User: The target is a STAS domain-containing protein from Mycobacteriaceae.

Target sequence: MYGNPTFDCNGAEIRAHCRQLATVVTIKGRLDDLNTDRATRYTRRFILAEKPFVLDLSGLTSISHEAISLLFTVDDVCAAAGVEWSLVASRSVEQVLRECDIEFTAAGSVPEALNHFADAMVARRQLLPLLTKTA

Starting minibinder: GLKEAIIAFLDEQLDEVASLMMIVQVLKQADPEEQQEILDMFEGEHPKQIAFLRKQSKESPNFQAILDMILEMLQKIKDFLEALKEYVESQ

The predicted pose of the binder on its target:
Amino acid sequence: MYGNPTFDCNGAEIRAHCRQLATVVTIKGRLDDLNTDRATRYTRRFILAEKPFVLDLSGLTSISHEAISLLFTVDDVCAAAGVEWSLVASRSVEQVLRECDIEFTAAGSVPEALNHFADAMVARRQLLPLLTKTA
Amino acid sequence: GLKEAIIAFLDEQLDEVASLMMIVQVLKQADPEEQQEILDMFEGEHPKQIAFLRKQSKESPNFQAILDMILEMLQKIKDFLEALKEYVESQ
Repeated sequence: MYGNPTFDCNGAEIRAHCRQLATVVTIKGRLDDLNTDRATRYTRRFILAEKPFVLDLSGLTSISHEAISLLFTVDDVCAAAGVEWSLVASRSVEQVLRECDIEFTAAGSVPEALNHFADAMVARRQLLPLLTKTA
Repeated sequence: GLKEAIIAFLDEQLDEVASLMMIVQVLKQADPEEQQEILDMFEGEHPKQIAFLRKQSKESPNFQAILDMILEMLQKIKDFLEALKEYVESQ
């Protein structure tokens, strides 16, 4: 049974939470052709302009080949919105990507993805005063 | 020390503001049925704020305007907390 704030998606449990650095959507359980469209619809709601996005699939025990379309939708939505994003994959997700001969660069963990975004934010802060120097 | 405790408190407030801003932004993009699903999703995490938003979603003649005002207020609070954090860090 799910606790708040999770969304039950017929075999998958979807959770969204926002940190200062990024929005994280976590999907656990199973993704297949029966729940992929609904899971994708809920996931894309949390891709917001001006904030990096993490798709955490580390808790997926099963993903169908058809459900890989979720990854492509997230990539398309993020690109259209100018949102940088990072994938955290489970072993099953990595296996299906290999079977489909699809390359996605994935972070090893959510903390690793967040550290990447933290480093990029620090770099932008240091550069921005130089570009807009007033004193 | 005291400086580190103040910074930790400010980070907690900034996390709360970020979460509320996310919820409001998602609500602005959703239709009324989706809005109720989103409110249900976050009720346990932000019970007072969600109760207020749910009431406004049902009673306000222009819920979108309410969401716009709340988002603007949250942005101002975020900016203030960030400025205060920078000040404390510089001490």

All structures and effects on binding here are computed predictions, not measurements.

Binder Gln25 rests against target Leu48, and binder Phe42 against target Pro5 and Phe46. Is Gln25Lys with Phe42Thr a gain-of-affinity pair?

Reply: No, predicted affinity is about unchanged, so the start remains the running best. Lys25 has no lasting partner, and Thr42 keeps only target Phe46. The binder shifts, and contacts gained elsewhere may offset those lost.

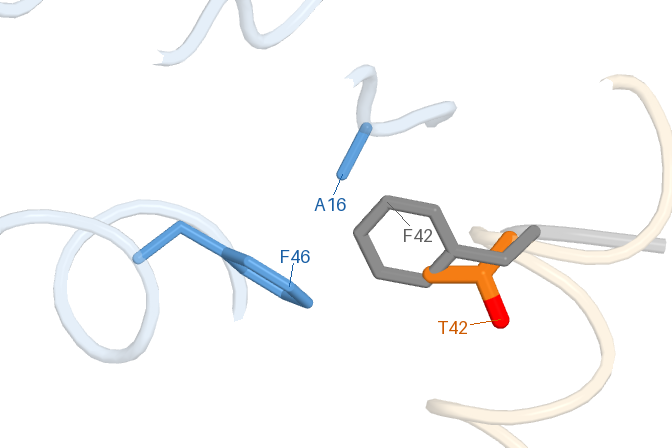
Phe42Thr near target Ala16 and Phe46, with the old binder overlaid on the new pose (old side chain gray, new orange, target blue). Throughout, dashed lines are the polar contacts of just the one model drawn; only those that persist from model to model count as bonds in the text.

User: Binder Asp15 grazes target Cys18, Arg19 and Gln20, while binder Gln25 meets target Leu48. Would Asp15Gln with Gln25Tyr make the binder better?

Reply: Probably not; it looks far worse. The binder is no longer placed reliably, so contacts cannot show which replacement is responsible.

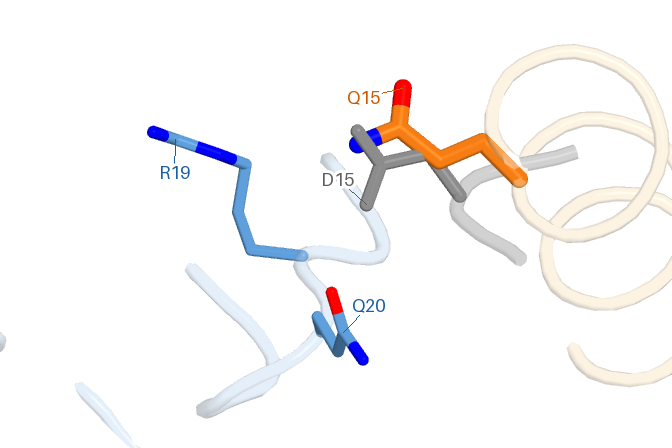
Asp15Gln near target Arg19 and Gln20.

User: Is this binder improved by Asp15Gln alone, at that same light contact?

Reply: It appears not; predicted binding worsens, and the pose is uncertain. Aspartate's negative charge may suit the nearby target Arg19.

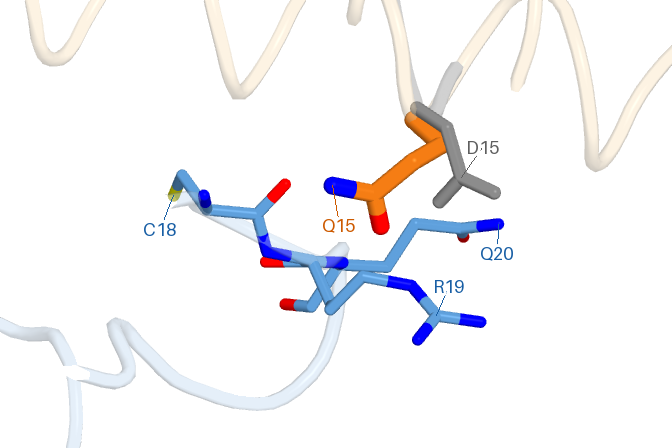
Asp15Gln overlaid on the earlier pose, near target Cys18, Arg19 and Gln20.

User: Binder Met41 lies against target Phe46. Would ordering Met41Ile, with Asp15Ser beside target Arg19, give me a better binder?

Reply: No, a much worse one is predicted, with no dependable pose. Lost charge or a rigid, branched isoleucine could be responsible.

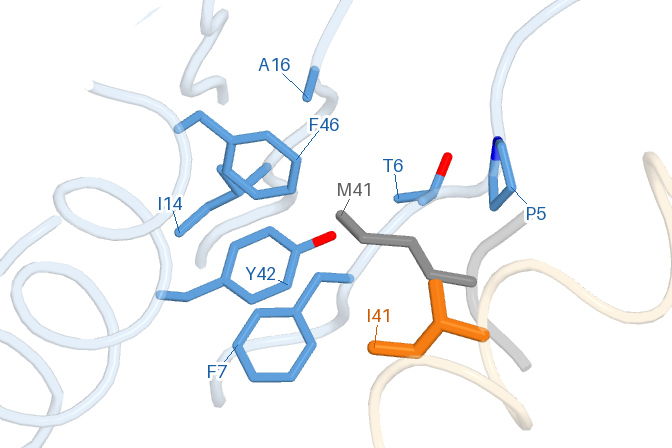
Met41Ile near target Pro5, Thr6, Phe7, Ile14, Ala16, Tyr42 and Phe46.

User: Binder Phe42 contacts target Pro5 and Phe46, and binder Lys85 brushes target Gln20. Does Phe42Leu with Lys85Arg gain affinity?

Reply: No, it reduces predicted affinity and leaves the placement unclear. Losing the aromatic ring may matter, but that replacement is not isolated.

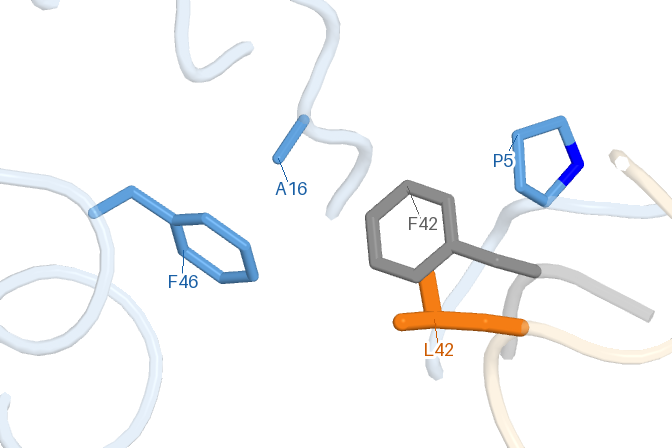
Phe42Leu overlaid on the earlier pose, near target Pro5, Ala16 and Phe46.

User: Ser19, in the binder's first helix, only just reaches target Cys18. Would Ser19Asn make the binder better?

Reply: Probably, yes; it looks far better and becomes the running best. Asn19 hydrogen-bonds to the backbone of target Cys18, and binder Met41 gains contact with target Arg15. The longer amide likely reaches a backbone group that serine cannot engage well.

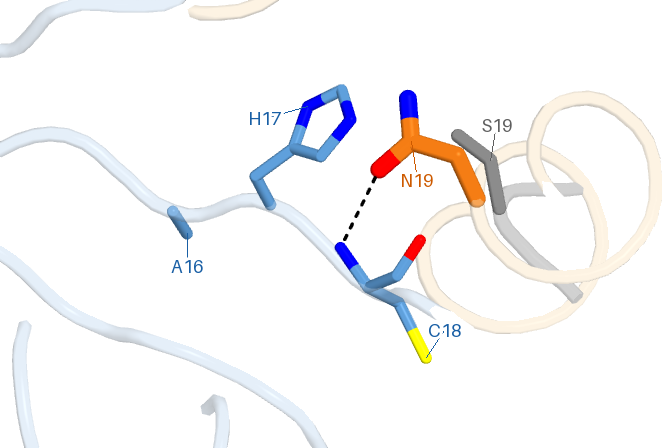
Ser19Asn near target Ala16, His17 and Cys18.

User: Binder Gln29 skims target Arg45 and Leu48. Met41, in the binder's second helix, now touches target Pro5, Thr6, Phe7, Arg15, Ala16 and Phe46. Is this binder improved by Gln29Asn with Met41Leu?

Reply: It appears so; predicted binding improves, and both join the running best. Asn29 grazes target Leu48, while Leu41 sits against target Pro5 and Tyr42. Target Asn4 gains a hydrogen bond from binder Asn19 and contacts with binder Phe42 and Glu45. The more compact leucine may let that target loop settle closer, though either replacement could contribute.

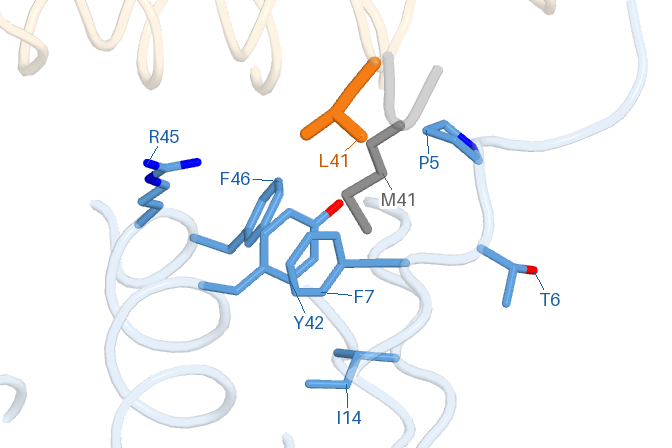
Met41Leu near target Pro5, Thr6, Phe7, Ile14, Tyr42, Arg45 and Phe46.

User: Binder Ala18 nestles against target Cys18 and Arg19, and binder Lys85 hardly reaches target Gln20. Would ordering Ala18Ile with Lys85Phe give me a better binder?

Reply: No, a worse one is predicted. Ile18 touches target Cys18 and Gln20, while Phe85 finds no stable partner. Despite some new contacts, binder Asp11 and Leu14 lose target Gln20, perhaps because the bulkier isoleucine displaces that loop.

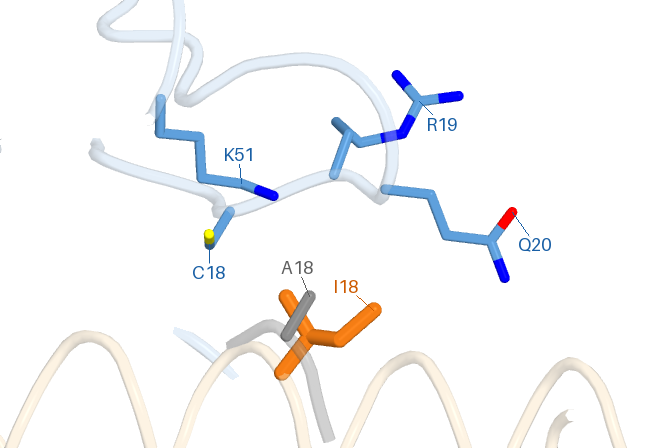
Ala18Ile near target Cys18, Arg19, Gln20 and Lys51.

User: Binder Val26 sits among target Arg45, Phe46 and Leu48. Is Val26Ala a gain-of-affinity replacement?

Reply: No, it sharply reduces predicted affinity. Ala26 keeps only target Phe46, and the salt bridge from binder Glu37 to target Arg45 disappears. Alanine is probably too small to fill this largely nonpolar patch.

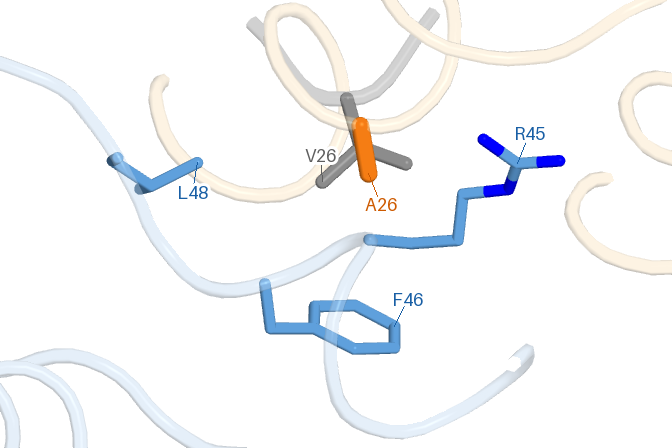
Val26Ala near target Arg45, Phe46 and Leu48.

User: Binder Leu14 leans on target Gln20, and binder Phe42 on target Asn4, Pro5 and Phe46. Would Leu14Ala with Phe42Met make the binder better?

Reply: Probably not; it looks far worse, and no clear binding mode emerges. Trimming leucine and removing a flat ring may loosen two separate parts of the interface.

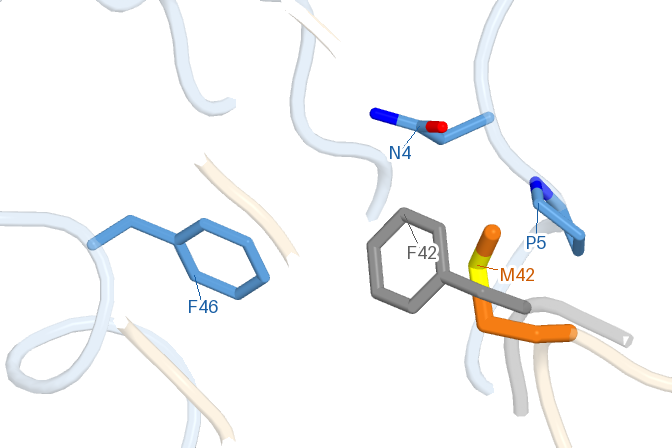
Phe42Met near target Asn4, Pro5 and Phe46.

User: In the binder's loops, Ala30 has no consistent target contact, and His46 hydrogen-bonds to target Asn4. Is this binder improved by Ala30Leu with His46Gln?

Reply: It appears so; modelled binding improves, making this the running best. Leu30 lies against target Arg45, while Gln46 merely brushes target Tyr2. Binder Met22, Glu34 and Leu41 gain target Ala16, Arg45 and Phe7 respectively, although some other contacts lapse. Leucine may help by covering the arginine's hydrocarbon stem, but its share cannot be separated.

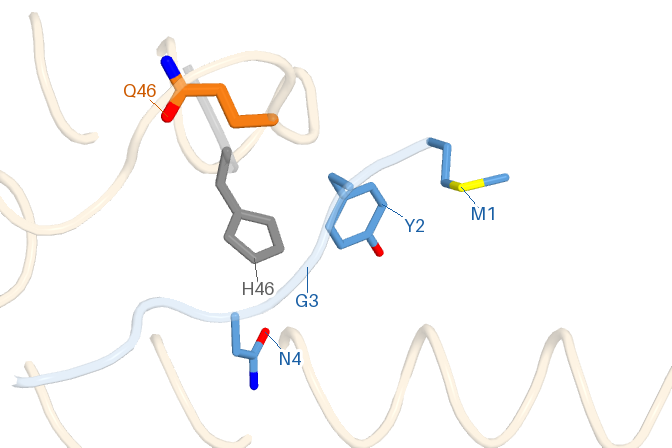
His46Gln near target Met1, Tyr2, Gly3 and Asn4.

User: Binder Asn19 hydrogen-bonds to target Asn4 and the Cys18 backbone. Binder Met22 lies among target Ala16, His17, Cys18, Phe46 and Leu48. Would ordering Asn19Val with Met22Asn give me a better binder?

Reply: No, a far worse one is expected, without a trustworthy pose. Valine's side chain cannot hydrogen-bond, and asparagine is short and polar for a greasy pocket, so both plausibly hurt.

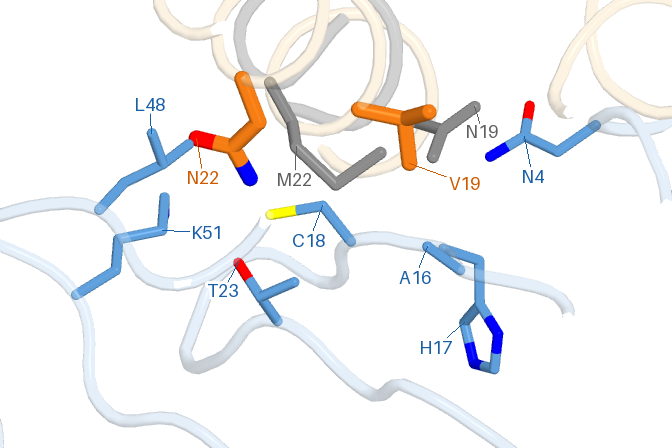
Met22Asn and Asn19Val overlaid on the earlier pose, near target Asn4, Ala16, His17, Cys18, Thr23, Leu48 and Lys51.

User: Binder Ala18 now touches target Arg19, next to those hydrogen bonds from binder Asn19. Is Ala18Glu with Asn19Gln a gain-of-affinity pair?

Reply: No, predicted affinity falls steeply. Glu18 forms a salt bridge with target Lys51, but binder Lys78 also comes near that positive charge. Gln19 keeps the bond to target Cys18 but not Asn4, and binder Asp15 loses target Arg19 and Gln20. The longer side chains may crowd a close fit.

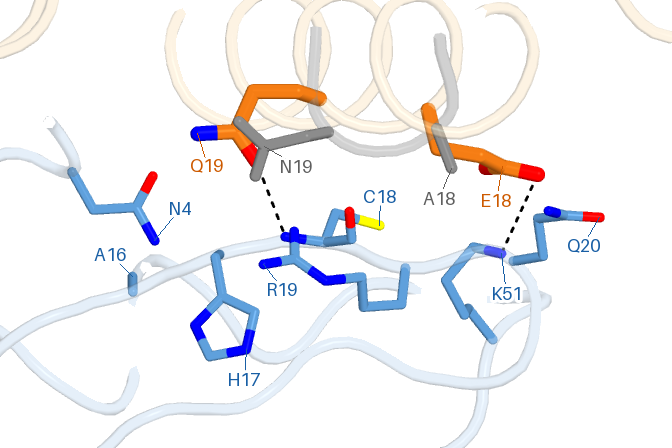
Ala18Glu and Asn19Gln near target Asn4, Ala16, His17, Cys18, Arg19, Gln20 and Lys51.

User: Binder Met22 spans from the target's Ala16 to Cys18 strand across to its Phe46 and Leu48. Would Met22Tyr make the binder better?

Reply: Probably not; it looks far worse. Tyr22 keeps those partners, adds target Thr23 and hydrogen-bonds to the target Phe46 backbone. However, binder Asp11 and Leu14 let go of target Gln20. The rigid ring may lever the helix away, costing more than it gains locally.

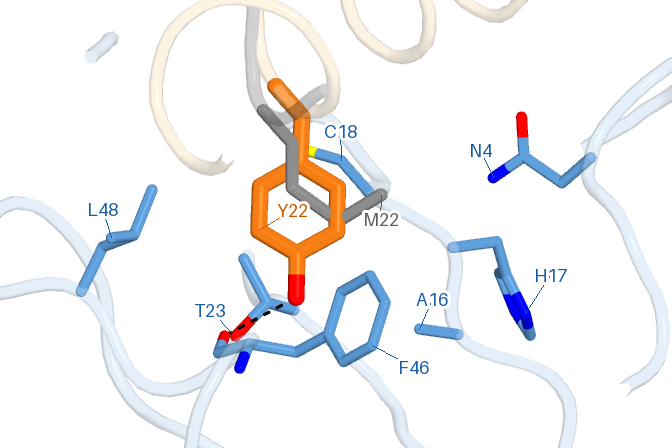
Met22Tyr near target Asn4, Ala16, His17, Cys18, Thr23, Phe46 and Leu48.

User: Binder Val26 still meets target Arg45, Phe46 and Leu48. Is this binder improved by Val26Tyr?

Reply: It appears not; predicted binding worsens greatly, and the design cannot be placed with confidence. Tyrosine is probably too large. Together with the alanine result, this suggests a narrow size preference.

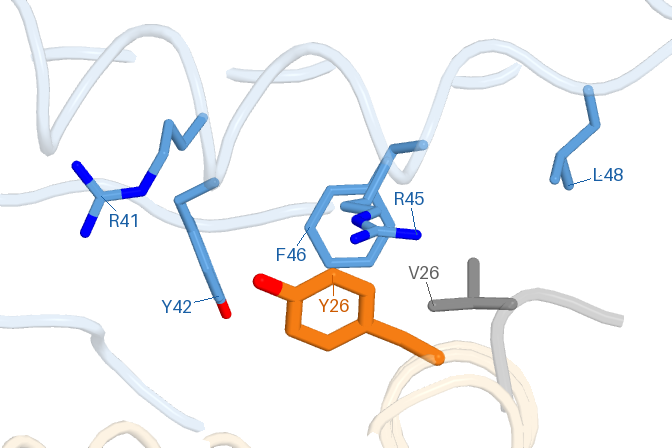
Val26Tyr near target Arg41, Tyr42, Arg45, Phe46 and Leu48.

User: Binder Leu41 touches target Pro5, Phe7 and Tyr42, and binder Phe42 shares that proline. Would ordering Leu41Tyr with Phe42Tyr give me a better binder?

Reply: No, a much worse one is predicted. Binder Tyr41 hydrogen-bonds to the target backbone at Pro5, Ile14 and Ala16, and binder Tyr42 does so at Ala16. Yet binder Asp15 loses target Arg19 and Gln20, and binder Asn19 loses its bond to target Asn4. Accommodating the tyrosines may disturb the first helix.

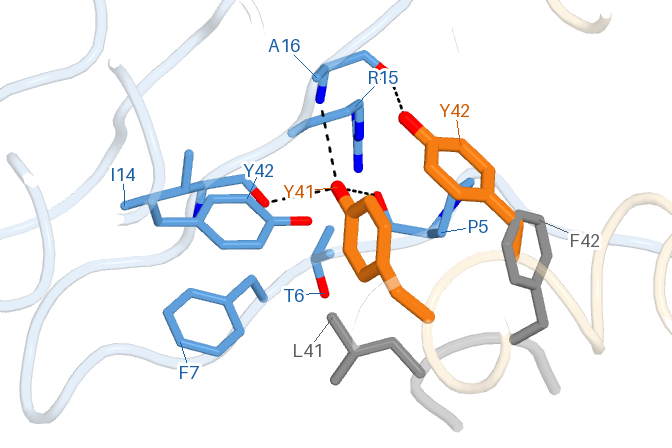
Leu41Tyr and Phe42Tyr near target Pro5, Thr6, Phe7, Ile14, Arg15, Ala16 and Tyr42.

User: Binder Asn19 links target Asn4 and Cys18, while binder Phe42 rests on target Pro5. Does Asn19Leu with Phe42Leu gain affinity?

Reply: No, computed affinity drops sharply, and the pose is unresolved. Leucine is near asparagine's size but lacks its hydrogen-bonding amide, a likely cost. The missing ring may add to it.

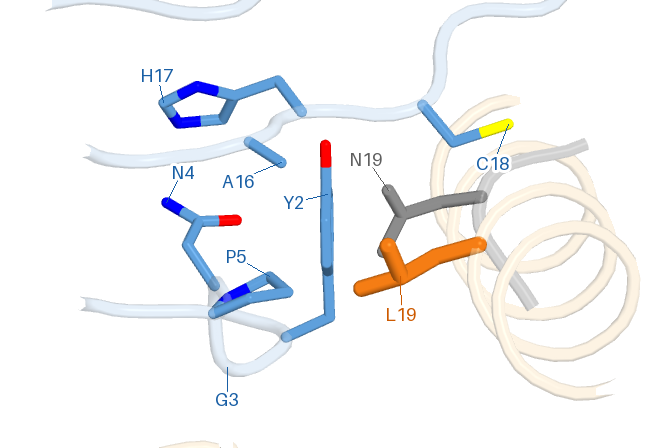
Asn19Leu near target Tyr2, Gly3, Asn4, Pro5, Ala16, His17 and Cys18.

User: Binder Gln25 contacts target Leu48, and binder Phe42 target Pro5. Would Gln25Phe with Phe42Ile make the binder better?

Reply: Probably not; it looks far worse. There is no reliable arrangement, so contacts do not explain the loss.

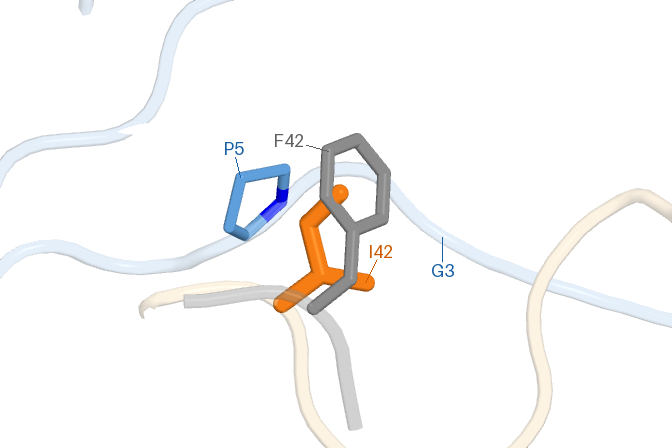
Phe42Ile overlaid on the earlier pose, near target Gly3 and Pro5.

User: Which design is best overall, and what does this target want?

Reply: The best carries Ser19Asn, Gln29Asn, Ala30Leu, Met41Leu and His46Gln. It is predicted to bind far better than the start, with a confidently modelled interface.

Final sequence: GLKEAIIAFLDEQLDEVANLMMIVQVLKNLDPEEQQEILDLFEGEQPKQIAFLRKQSKESPNFQAILDMILEMLQKIKDFLEALKEYVESQ

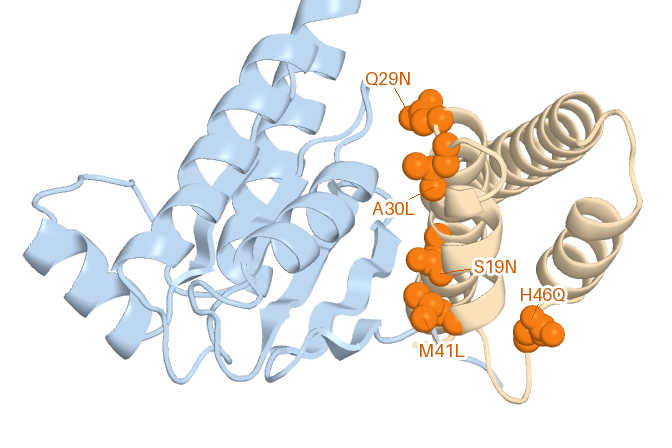
The final complex, with the target pale blue, the binder pale orange and the replaced side chains as orange spheres.

The predictions favor a closely fitted first helix on the binder. Asn19, the only improvement isolated, offers a short amide to target Asn4 and the Cys18 backbone. Flexible, nonpolar Met22 and medium-sized Val26 cover target Phe46 and Leu48. Binder Asp11, Leu14, Asp15 and a small Ala18 hold the target's Arg19 and Gln20.

Beyond that helix, they favor binder Leu30, Glu34 and Glu37 around target Arg45, supplying nonpolar cover and opposite charge. Hydrophobic binder Ile38, Leu41 and Phe42 meet the patch formed by target Pro5, Phe7 and Tyr42. Both new leucines come from paired replacements, so their individual value is uncertain.

The predictions disfavor glutamine at binder position 15, tyrosine at 22, and alanine or tyrosine at 26. Paired designs also caution against bulk at 18, nonpolar residues at 19, aromatics at 25 and replacing Phe42. Extra local contacts appear not to pay when they loosen the binder's hold on target Gln20.